The target is a lipocalin-like domain-containing protein from Nitratireductor sp., and the sequence used here may be just one domain of it. The binding site is a surface of strands and loops, approached by a helical minibinder of 77 residues.

Target sequence: MRPFAAIAIAVLGLGMSVSPASAAGDDPFETIRGKWRGSGTMSFTDGTKQRIACSSQYTGSASQLGLVIACKSSISEITLSARLSANGGNLLGTWEEKTYKAIGSVSGKATENKIRFYIGGYVLGTMTVNYNKSRQQVVISTKGIPLKDLTIAMKRQ

Starting binder sequence: MPPPPPSRKQQKLRQFMMMFKYKYKGKINPKEEEYYKVVNEGDEEKSKEAIKKLKEEYKKNGNKEQLRELEEFLKKL

The predicted pose of the binder on its target:
Amino acid sequence: MRPFAAIAIAVLGLGMSVSPASAAGDDPFETIRGKWRGSGTMSFTDGTKQRIACSSQYTGSASQLGLVIACKSSISEITLSARLSANGGNLLGTWEEKTYKAIGSVSGKATENKIRFYIGGYVLGTMTVNYNKSRQQVVISTKGIPLKDLTIAMKRQ
Amino acid sequence: MPPPPPSRKQQKLRQFMMMFKYKYKGKINPKEEEYYKVVNEGDEEKSKEAIKKLKEEYKKNGNKEQLRELEEFLKKL
Repeated sequence: MRPFAAIAIAVLGLGMSVSPASAAGDDPFETIRGKWRGSGTMSFTDGTKQRIACSSQYTGSASQLGLVIACKSSISEITLSARLSANGGNLLGTWEEKTYKAIGSVSGKATENKIRFYIGGYVLGTMTVNYNKSRQQVVISTKGIPLKDLTIAMKRQ
Repeated sequence: MPPPPPSRKQQKLRQFMMMFKYKYKGKINPKEEEYYKVVNEGDEEKSKEAIKKLKEEYKKNGNKEQLRELEEFLKKL
């Protein structure tokens, strides 16, 4: 809390921050929020592929996006989570993957039916989510690690 | 006749160790590198022995993060 605390008292918090009339279109994450289930393919730099079963959940508000994507194959498990702040369609935050204990930064851009993430830290890559009210497609592409691509098609749970 | 395919447990171990090796690239000494190679190429018995030696190497060198993460994975294997 900053030097104008006394001046903030002059504002008196008389409900001026109460803006209940926010337009319904102000929440860029309303349509993607909730639980999803589906399947996809994990591709590796050696040319091998693994079929995966996945679930995901998007949470938060118009100004914050939380996500968890969990995928399993017969031999692999990935649980990716991220928490991002949102401002005008611009996203910034952190990501974590639980199996390999990888962490890093993430930035992104959200539009009406697409969220694109730029992944940094232990792994460099992109994640693109295209969605509507009932379907979601997730494409993750990475560089410099044995995992090359992750492509997932999901439906709302 | 070709040798039987590795068990599912062995495949899980190899998958994890491949990604784990990459997470710690640049921090792997030659002894550790040999043990990673044995897990990738060797049978289940050789892999178990290599993992034991790898954990001993982590303990000797004070690599607490790698040791903890490997042991955590092995509990789930």

Nothing here is measured: the structures are predicted, and every outcome is inferred from them. Each variant is compared with the parent sequence, the best design up to that point, and edits are always to the binder.

## Position 73

Phe73, in the binder's fourth helix, has no consistent contact with the target. What happens if we edit Phe73 to Ala?

Predicted binding is weaker, and the variant cannot be placed reliably on the target. The contacts do not explain why, and the starting design remains the parent sequence.

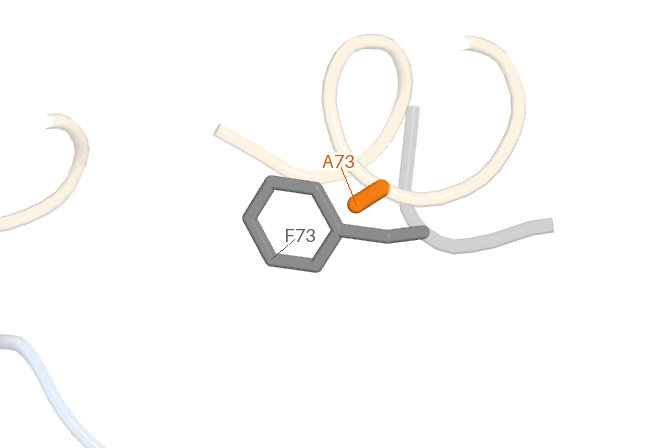
Phe73 to Ala, with the old side chain in gray and the new one in orange; target residues, blue in these close-ups, are too distant to appear here. Here and below, any dashes link polar atoms that lie close in one sampled model; the description keeps to bonds found in a majority of the models.

## Position 46

Lys46, in the third helix, also makes no lasting contact. Does reversing its charge, Lys46 to Glu, matter?

Predicted binding is essentially unchanged. The glutamate does not engage the target either, which probably explains the indifference. The edit is not kept.

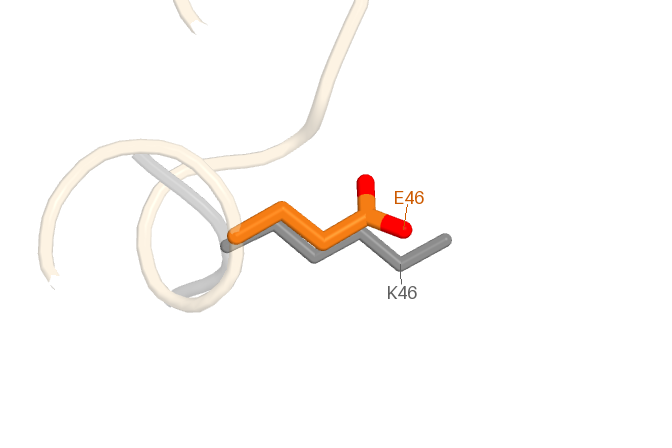
Lys46 to Glu, with no target residue near enough to draw.

## Positions 8, 12, 22 and 69

In the first helix, Arg8 grazes the target's Ser74 and Ile75, Lys12 rests against Ile75, and Tyr22 lies on Ile145 and Pro146. Glu69, in the fourth helix, touches the target's Lys101. What comes of Arg8 to Glu, Lys12 to Arg, Tyr22 to Leu and Glu69 to Ile together?

The variant has weaker predicted binding and no dependable pose, so it is dropped. Leucine may cover the target's nonpolar loop less well than a ring does, but any of the edits could be responsible.

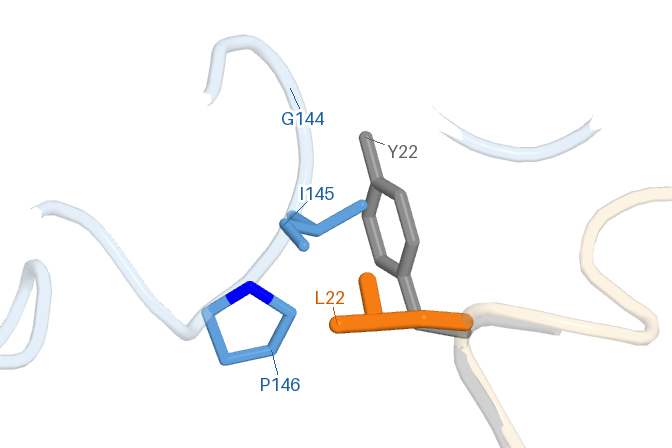
Tyr22 to Leu beside the target's Gly144, Ile145 and Pro146.

## Position 72

Glu72, in the fourth helix, forms a salt bridge with the target's Lys101. How does Glu72 to Arg fare?

Predicted binding weakens, and the binder's placement becomes uncertain. The likely reason is that an attraction between opposite charges has become a repulsion. Glu72 stays.

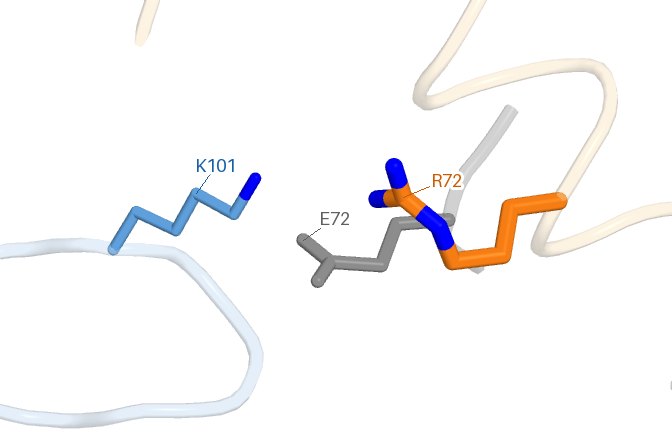
Glu72 to Arg near the target's Lys101.

## Positions 16, 19 and 69

In the first helix, Phe16 touches the target's Tyr100, and Met19 touches Tyr100 and Pro146; Glu69 lies against Lys101. What do we expect from Phe16 to Trp, Met19 to Tyr and Glu69 to Tyr?

Predicted binding is weaker, with no trustworthy arrangement of the complex. The added bulk may crowd the surface around the target's Tyr100, though no edit is isolated. None is kept.

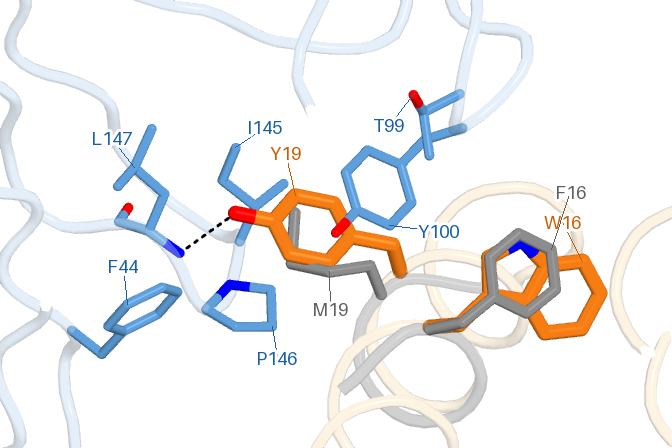
Met19 to Tyr and Phe16 to Trp among the target's Phe44, Tyr100, Pro146 and Leu147.

## Positions 18, 66 and 69

Met18, in the first helix, meets the target's Phe44 and Pro146. In the fourth, Gln66 has no regular partner and Glu69 touches Lys101. Where do Met18 to Phe, Gln66 to Ala and Glu69 to Asp take us?

They give weaker predicted binding and an unresolved pose, and are set aside. A rigid ring may fit less easily than flexible methionine, but the other edits cloud that reading.

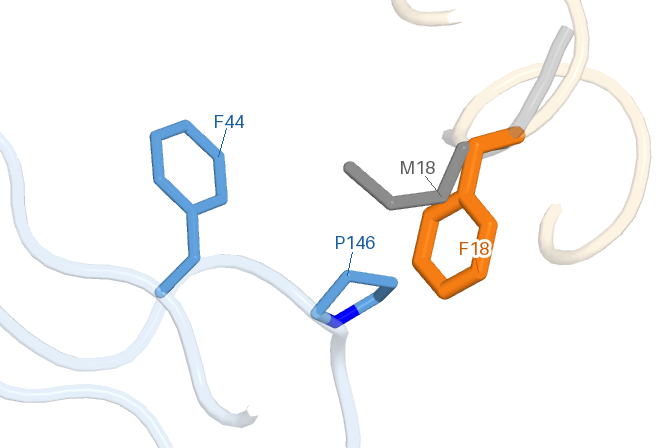
Met18 to Phe beside the target's Phe44 and Pro146.

## Positions 11, 18 and 25

Gln11, in the first helix, leans on the target's Ile75, and Met18 on Phe44 and Pro146. Lys25, in a loop, just brushes the target's Gly144. What if we edit Gln11 to Tyr, Met18 to Tyr and Lys25 to Phe?

Predicted binding is weaker, and no convincing pose emerges. A ring at position 18 again features in a setback, which is suggestive without singling it out. The parent sequence stands.

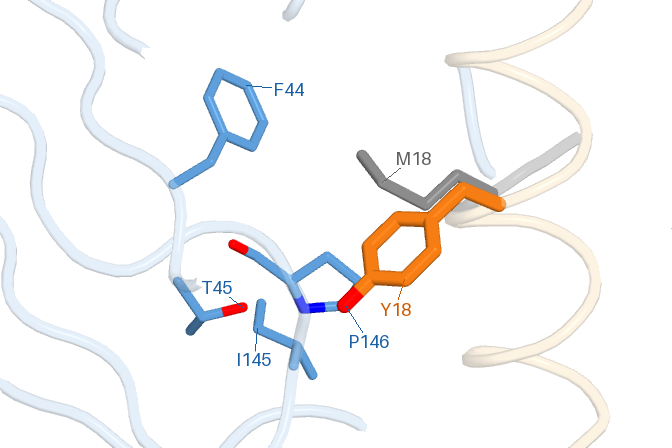
Met18 to Tyr near the target's Phe44, Thr45, Ile145 and Pro146.

## Position 11

Consider Gln11 alone, with its contact to the target's Ile75. What does Gln11 to Lys do?

Predicted binding is far stronger, and this variant becomes the parent sequence. The pose shifts, and Lys11 now lies against the target's Thr48. The binder's Gln15 gains hydrogen bonds to Thr48 and the Lys49 backbone, along with a contact to Ile75. Meanwhile, the binder's Phe16 leaves the target's Tyr100, and its Lys23 loses hydrogen bonds to the backbone of Tyr100 and Lys101. The benefit probably comes from reseating the helix so that Gln15 can engage the target's strand more fully.

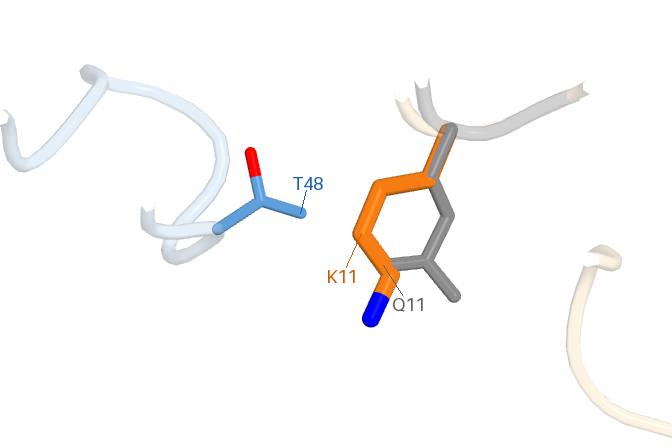
Gln11 to Lys beside the target's Thr48.

## Positions 11, 12, 16 and 73

Lys11 now touches the target's Thr48, while the binder's Lys12, Phe16 and Phe73 gather around Ile75. What follows from Lys11 to Glu, Lys12 to Gln, Phe16 to Leu and Phe73 to Leu?

Predicted binding is far weaker, the complex has no reliable pose, and the variant is discarded. Losing Lys11 is a plausible cause, given what it brought on its own, and glutamate might also be repelled by the target's nearby Asp46. The other edits may contribute.

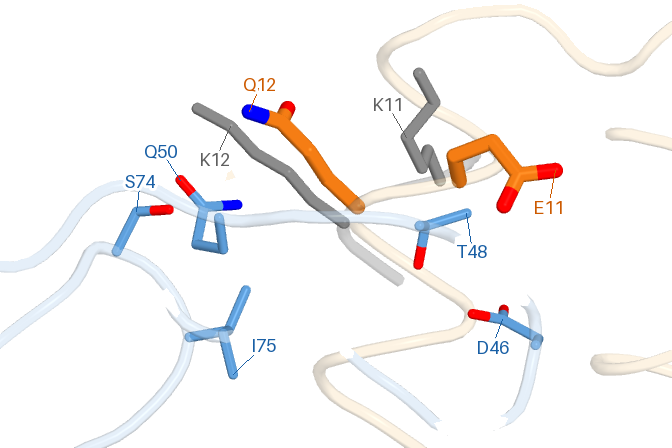
Lys12 to Gln and Lys11 to Glu near the target's Asp46, Thr48, Gln50 and Ile75.

## Positions 15, 19, 38 and 66

Gln15 hydrogen-bonds to the target's Thr48, Gln50 and Lys49 backbone, and touches Phe44 and Ile75. Met19 nestles among the target's Phe44, Tyr100, Pro146 and Leu147. Val38, in the second helix, and Gln66 have no persistent contacts. How does the binder respond to Gln15 to Leu, Met19 to Phe, Val38 to Ala and Gln66 to Pro?

Its predicted binding is much weaker, with the pose in doubt, and the edits are not retained. There are several suspects: leucine has no polar side-chain groups, phenylalanine adds bulk, and proline can disrupt a helix.

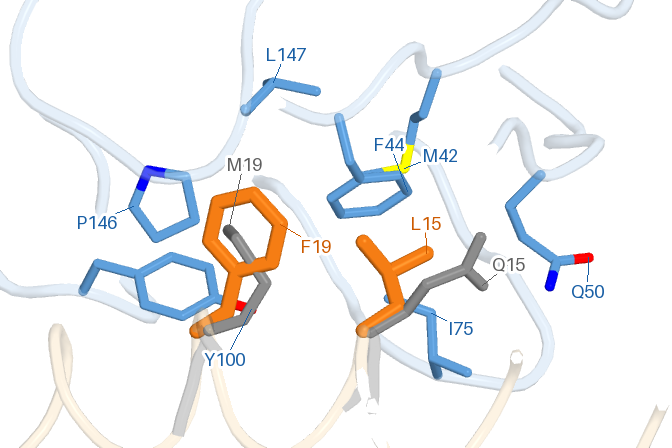
Gln15 to Leu and Met19 to Phe among the target's Phe44, Gln50, Ile75, Tyr100 and Pro146.

## Position 15

Gln15 has both polar partners on the target's strand and nonpolar neighbors in Phe44 and Ile75. What does Gln15 to Leu do by itself?

Predicted binding is far weaker, and again the binder cannot be positioned with any certainty. This edit alone is therefore enough for a large loss. Leucine is similar in size but lacks the amide, so the hydrogen bonds are probably what matters. Gln15 remains.

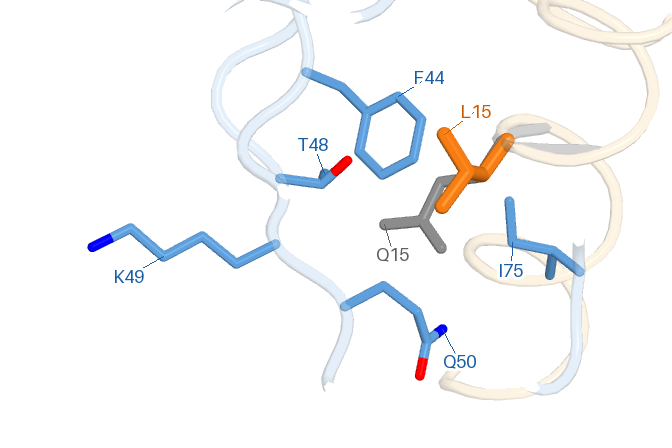
Gln15 to Leu beside the target's Phe44, Thr48, Lys49, Gln50 and Ile75.

## Position 22

Tyr22 currently sits against the target's Tyr100, Ile145 and Pro146. What is the effect of Tyr22 to Trp?

Predicted binding is stronger, and the edit joins the parent sequence. Trp22 keeps those contacts and also reaches the target's Val123. Its larger ring system likely buries more of this hydrophobic patch.

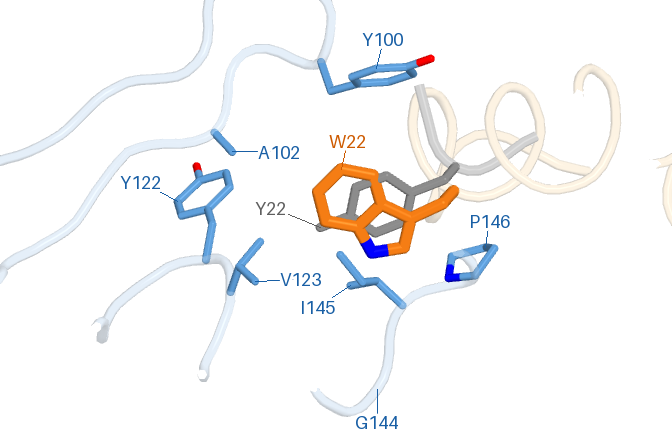
Tyr22 to Trp among the target's Tyr100, Val123, Ile145 and Pro146.

## Position 18

Met18 lies against the target's Phe44, Asp46 and Pro146, a mix of nonpolar and acidic neighbors. What should we expect of Met18 to Lys?

The result is weaker predicted binding, so methionine stays. Lys18 forms a salt bridge with Asp46 and still touches Pro146, but it loses Phe44. The charge pair apparently does not repay the lost hydrophobic contact.

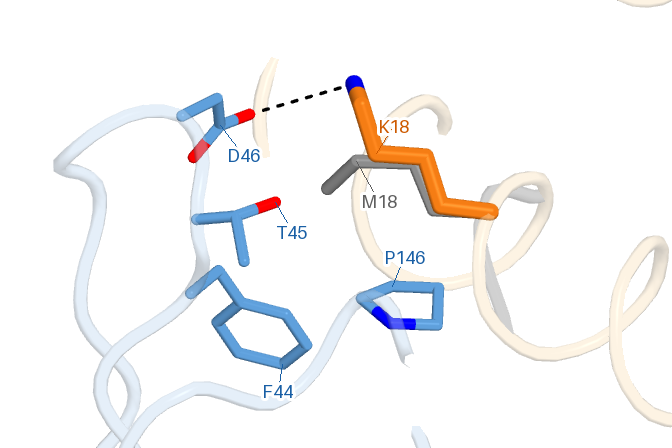
Met18 to Lys near the target's Phe44, Asp46 and Pro146.

## Positions 40, 62 and 73

Neither Asn40, in the second helix, nor Gly62, in a loop, holds a contact with the target, while Phe73 touches its Ile75. What happens with Asn40 to Gln, Gly62 to Lys and Phe73 to Ala?

Predicted binding strengthens, and all the edits are carried forward. None of the new side chains engages the target consistently. The binder's Leu77 now meets Ile75, while Gln15 loses its contact there. These changes do not clearly explain the gain or show which edit earns it. Phe73 to Ala alone hurt the starting design, so its effect may depend on the pose or the accompanying edits.

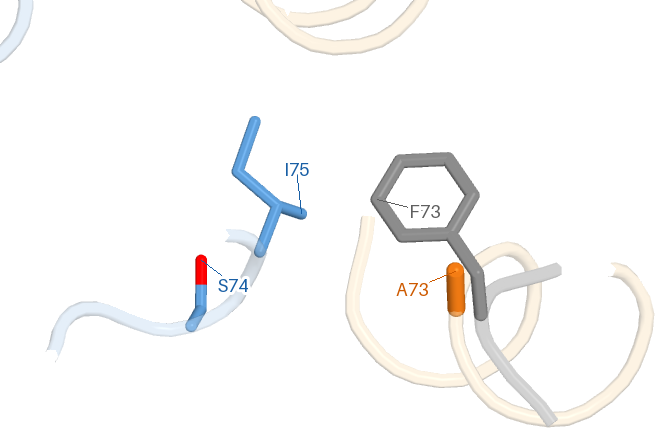
Phe73 to Ala near the target's Ser74 and Ile75.

## Positions 15, 19 and 22

Gln15 holds its hydrogen bonds to the target's strand, Met19 sits among Phe44, Tyr100, Pro146 and Leu147, and Trp22 spans Tyr100, Tyr122, Val123, Ile145 and Pro146. How do Gln15 to Phe, Met19 to Tyr and Trp22 to Tyr turn out?

Predicted binding is far weaker, no credible pose is found, and the parent sequence is unchanged. Removing the amide at position 15 and shrinking the ring at 22 both run against earlier single edits. The share due to Tyr19 is unknown.

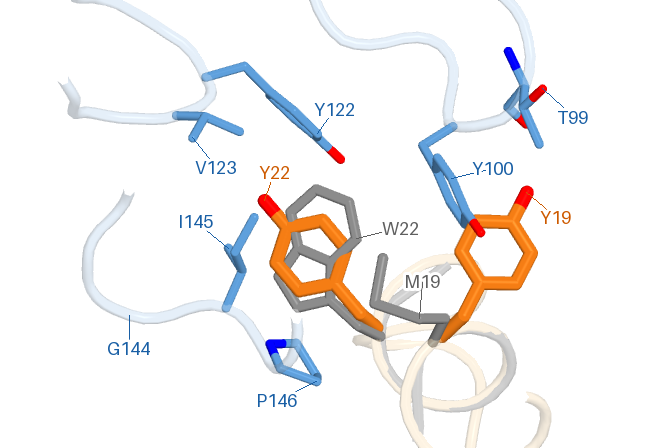
Trp22 to Tyr and Met19 to Tyr among the target's Tyr100, Tyr122, Val123, Ile145 and Pro146.

## Positions 6, 12, 25 and 69

Lys12 touches the target's Ile75, and Lys25 now hydrogen-bonds to its Tyr122. Pro6, in the opening loop, and Glu69 have no stable partner on the target. What do Pro6 to Ser, Lys12 to Leu, Lys25 to Arg and Glu69 to Asp bring?

They bring stronger predicted binding and are kept. Leu12 lies against the target's Gln50 and Ile75, Arg25 hydrogen-bonds to the backbone of Tyr100 and Lys101, and Ser6 and Asp69 remain unengaged.

Elsewhere, the binder's Pro5 reaches Thr48, its Lys11 bonds to the Lys49 backbone, and its Trp22 trades Tyr122 for Ala102. The binder's Phe16 leaves Ile75, and its Lys23 loses a hydrogen bond to the Thr99 backbone. Leucine suits a nonpolar neighbor and arginine is good at bonding to backbone carbonyls, so both may help, though neither is tested alone.

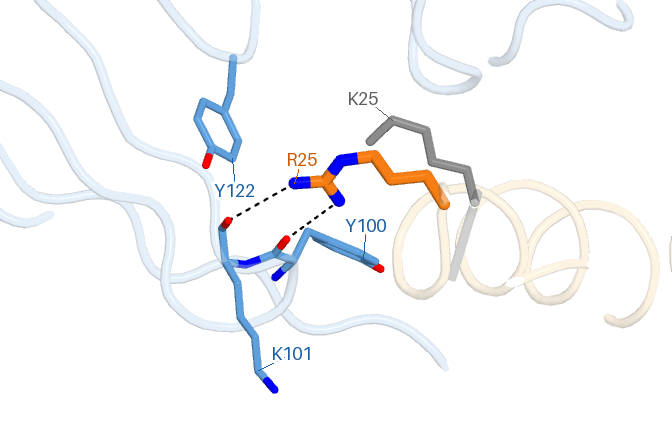
Lys25 to Arg near the target's Tyr100, Lys101 and Tyr122.

## What the target asks of a binder

That last variant is the best overall, with far stronger predicted binding than the starting design and a confidently modelled interface.

Final binder sequence: MPPPPSSRKQKLLRQFMMMFKWKYRGKINPKEEEYYKVVQEGDEEKSKEAIKKLKEEYKKNKNKEQLRDLEEALKKL

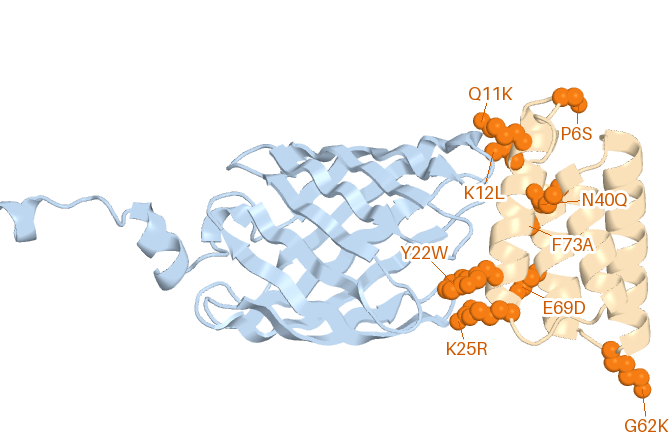
The final complex, with the target in pale blue, the binder in pale orange, and side chains that differ from the start as orange spheres.

The predictions favor an interface carried by the binder's first helix, with a polar anchor next to a hydrophobic face. Single edits give the firmest evidence. They support lysine at 11 and glutamine at 15 against the target's strand from Thr48 to Gln50, methionine at 18 against Phe44 and Pro146, and tryptophan at 22 across Tyr100, Val123, Ile145 and Pro146.

With less certainty, they favor methionine at 19 in the middle of that hydrophobic surface, leucine at 12 and 77 beside the target's Ile75, and arginine at 25 for the backbone of Tyr100 and Lys101. An acidic partner for the target's Lys101 also seems useful, supplied by the binder's Glu72 at the start and Glu65 at the end.

The predictions argue against a nonpolar side chain at 15, against trading the hydrophobic contact at 18 for a salt bridge, and against a positive charge facing Lys101. Aromatic rings at 18 or 19 also deserve caution, although they appear only alongside other edits.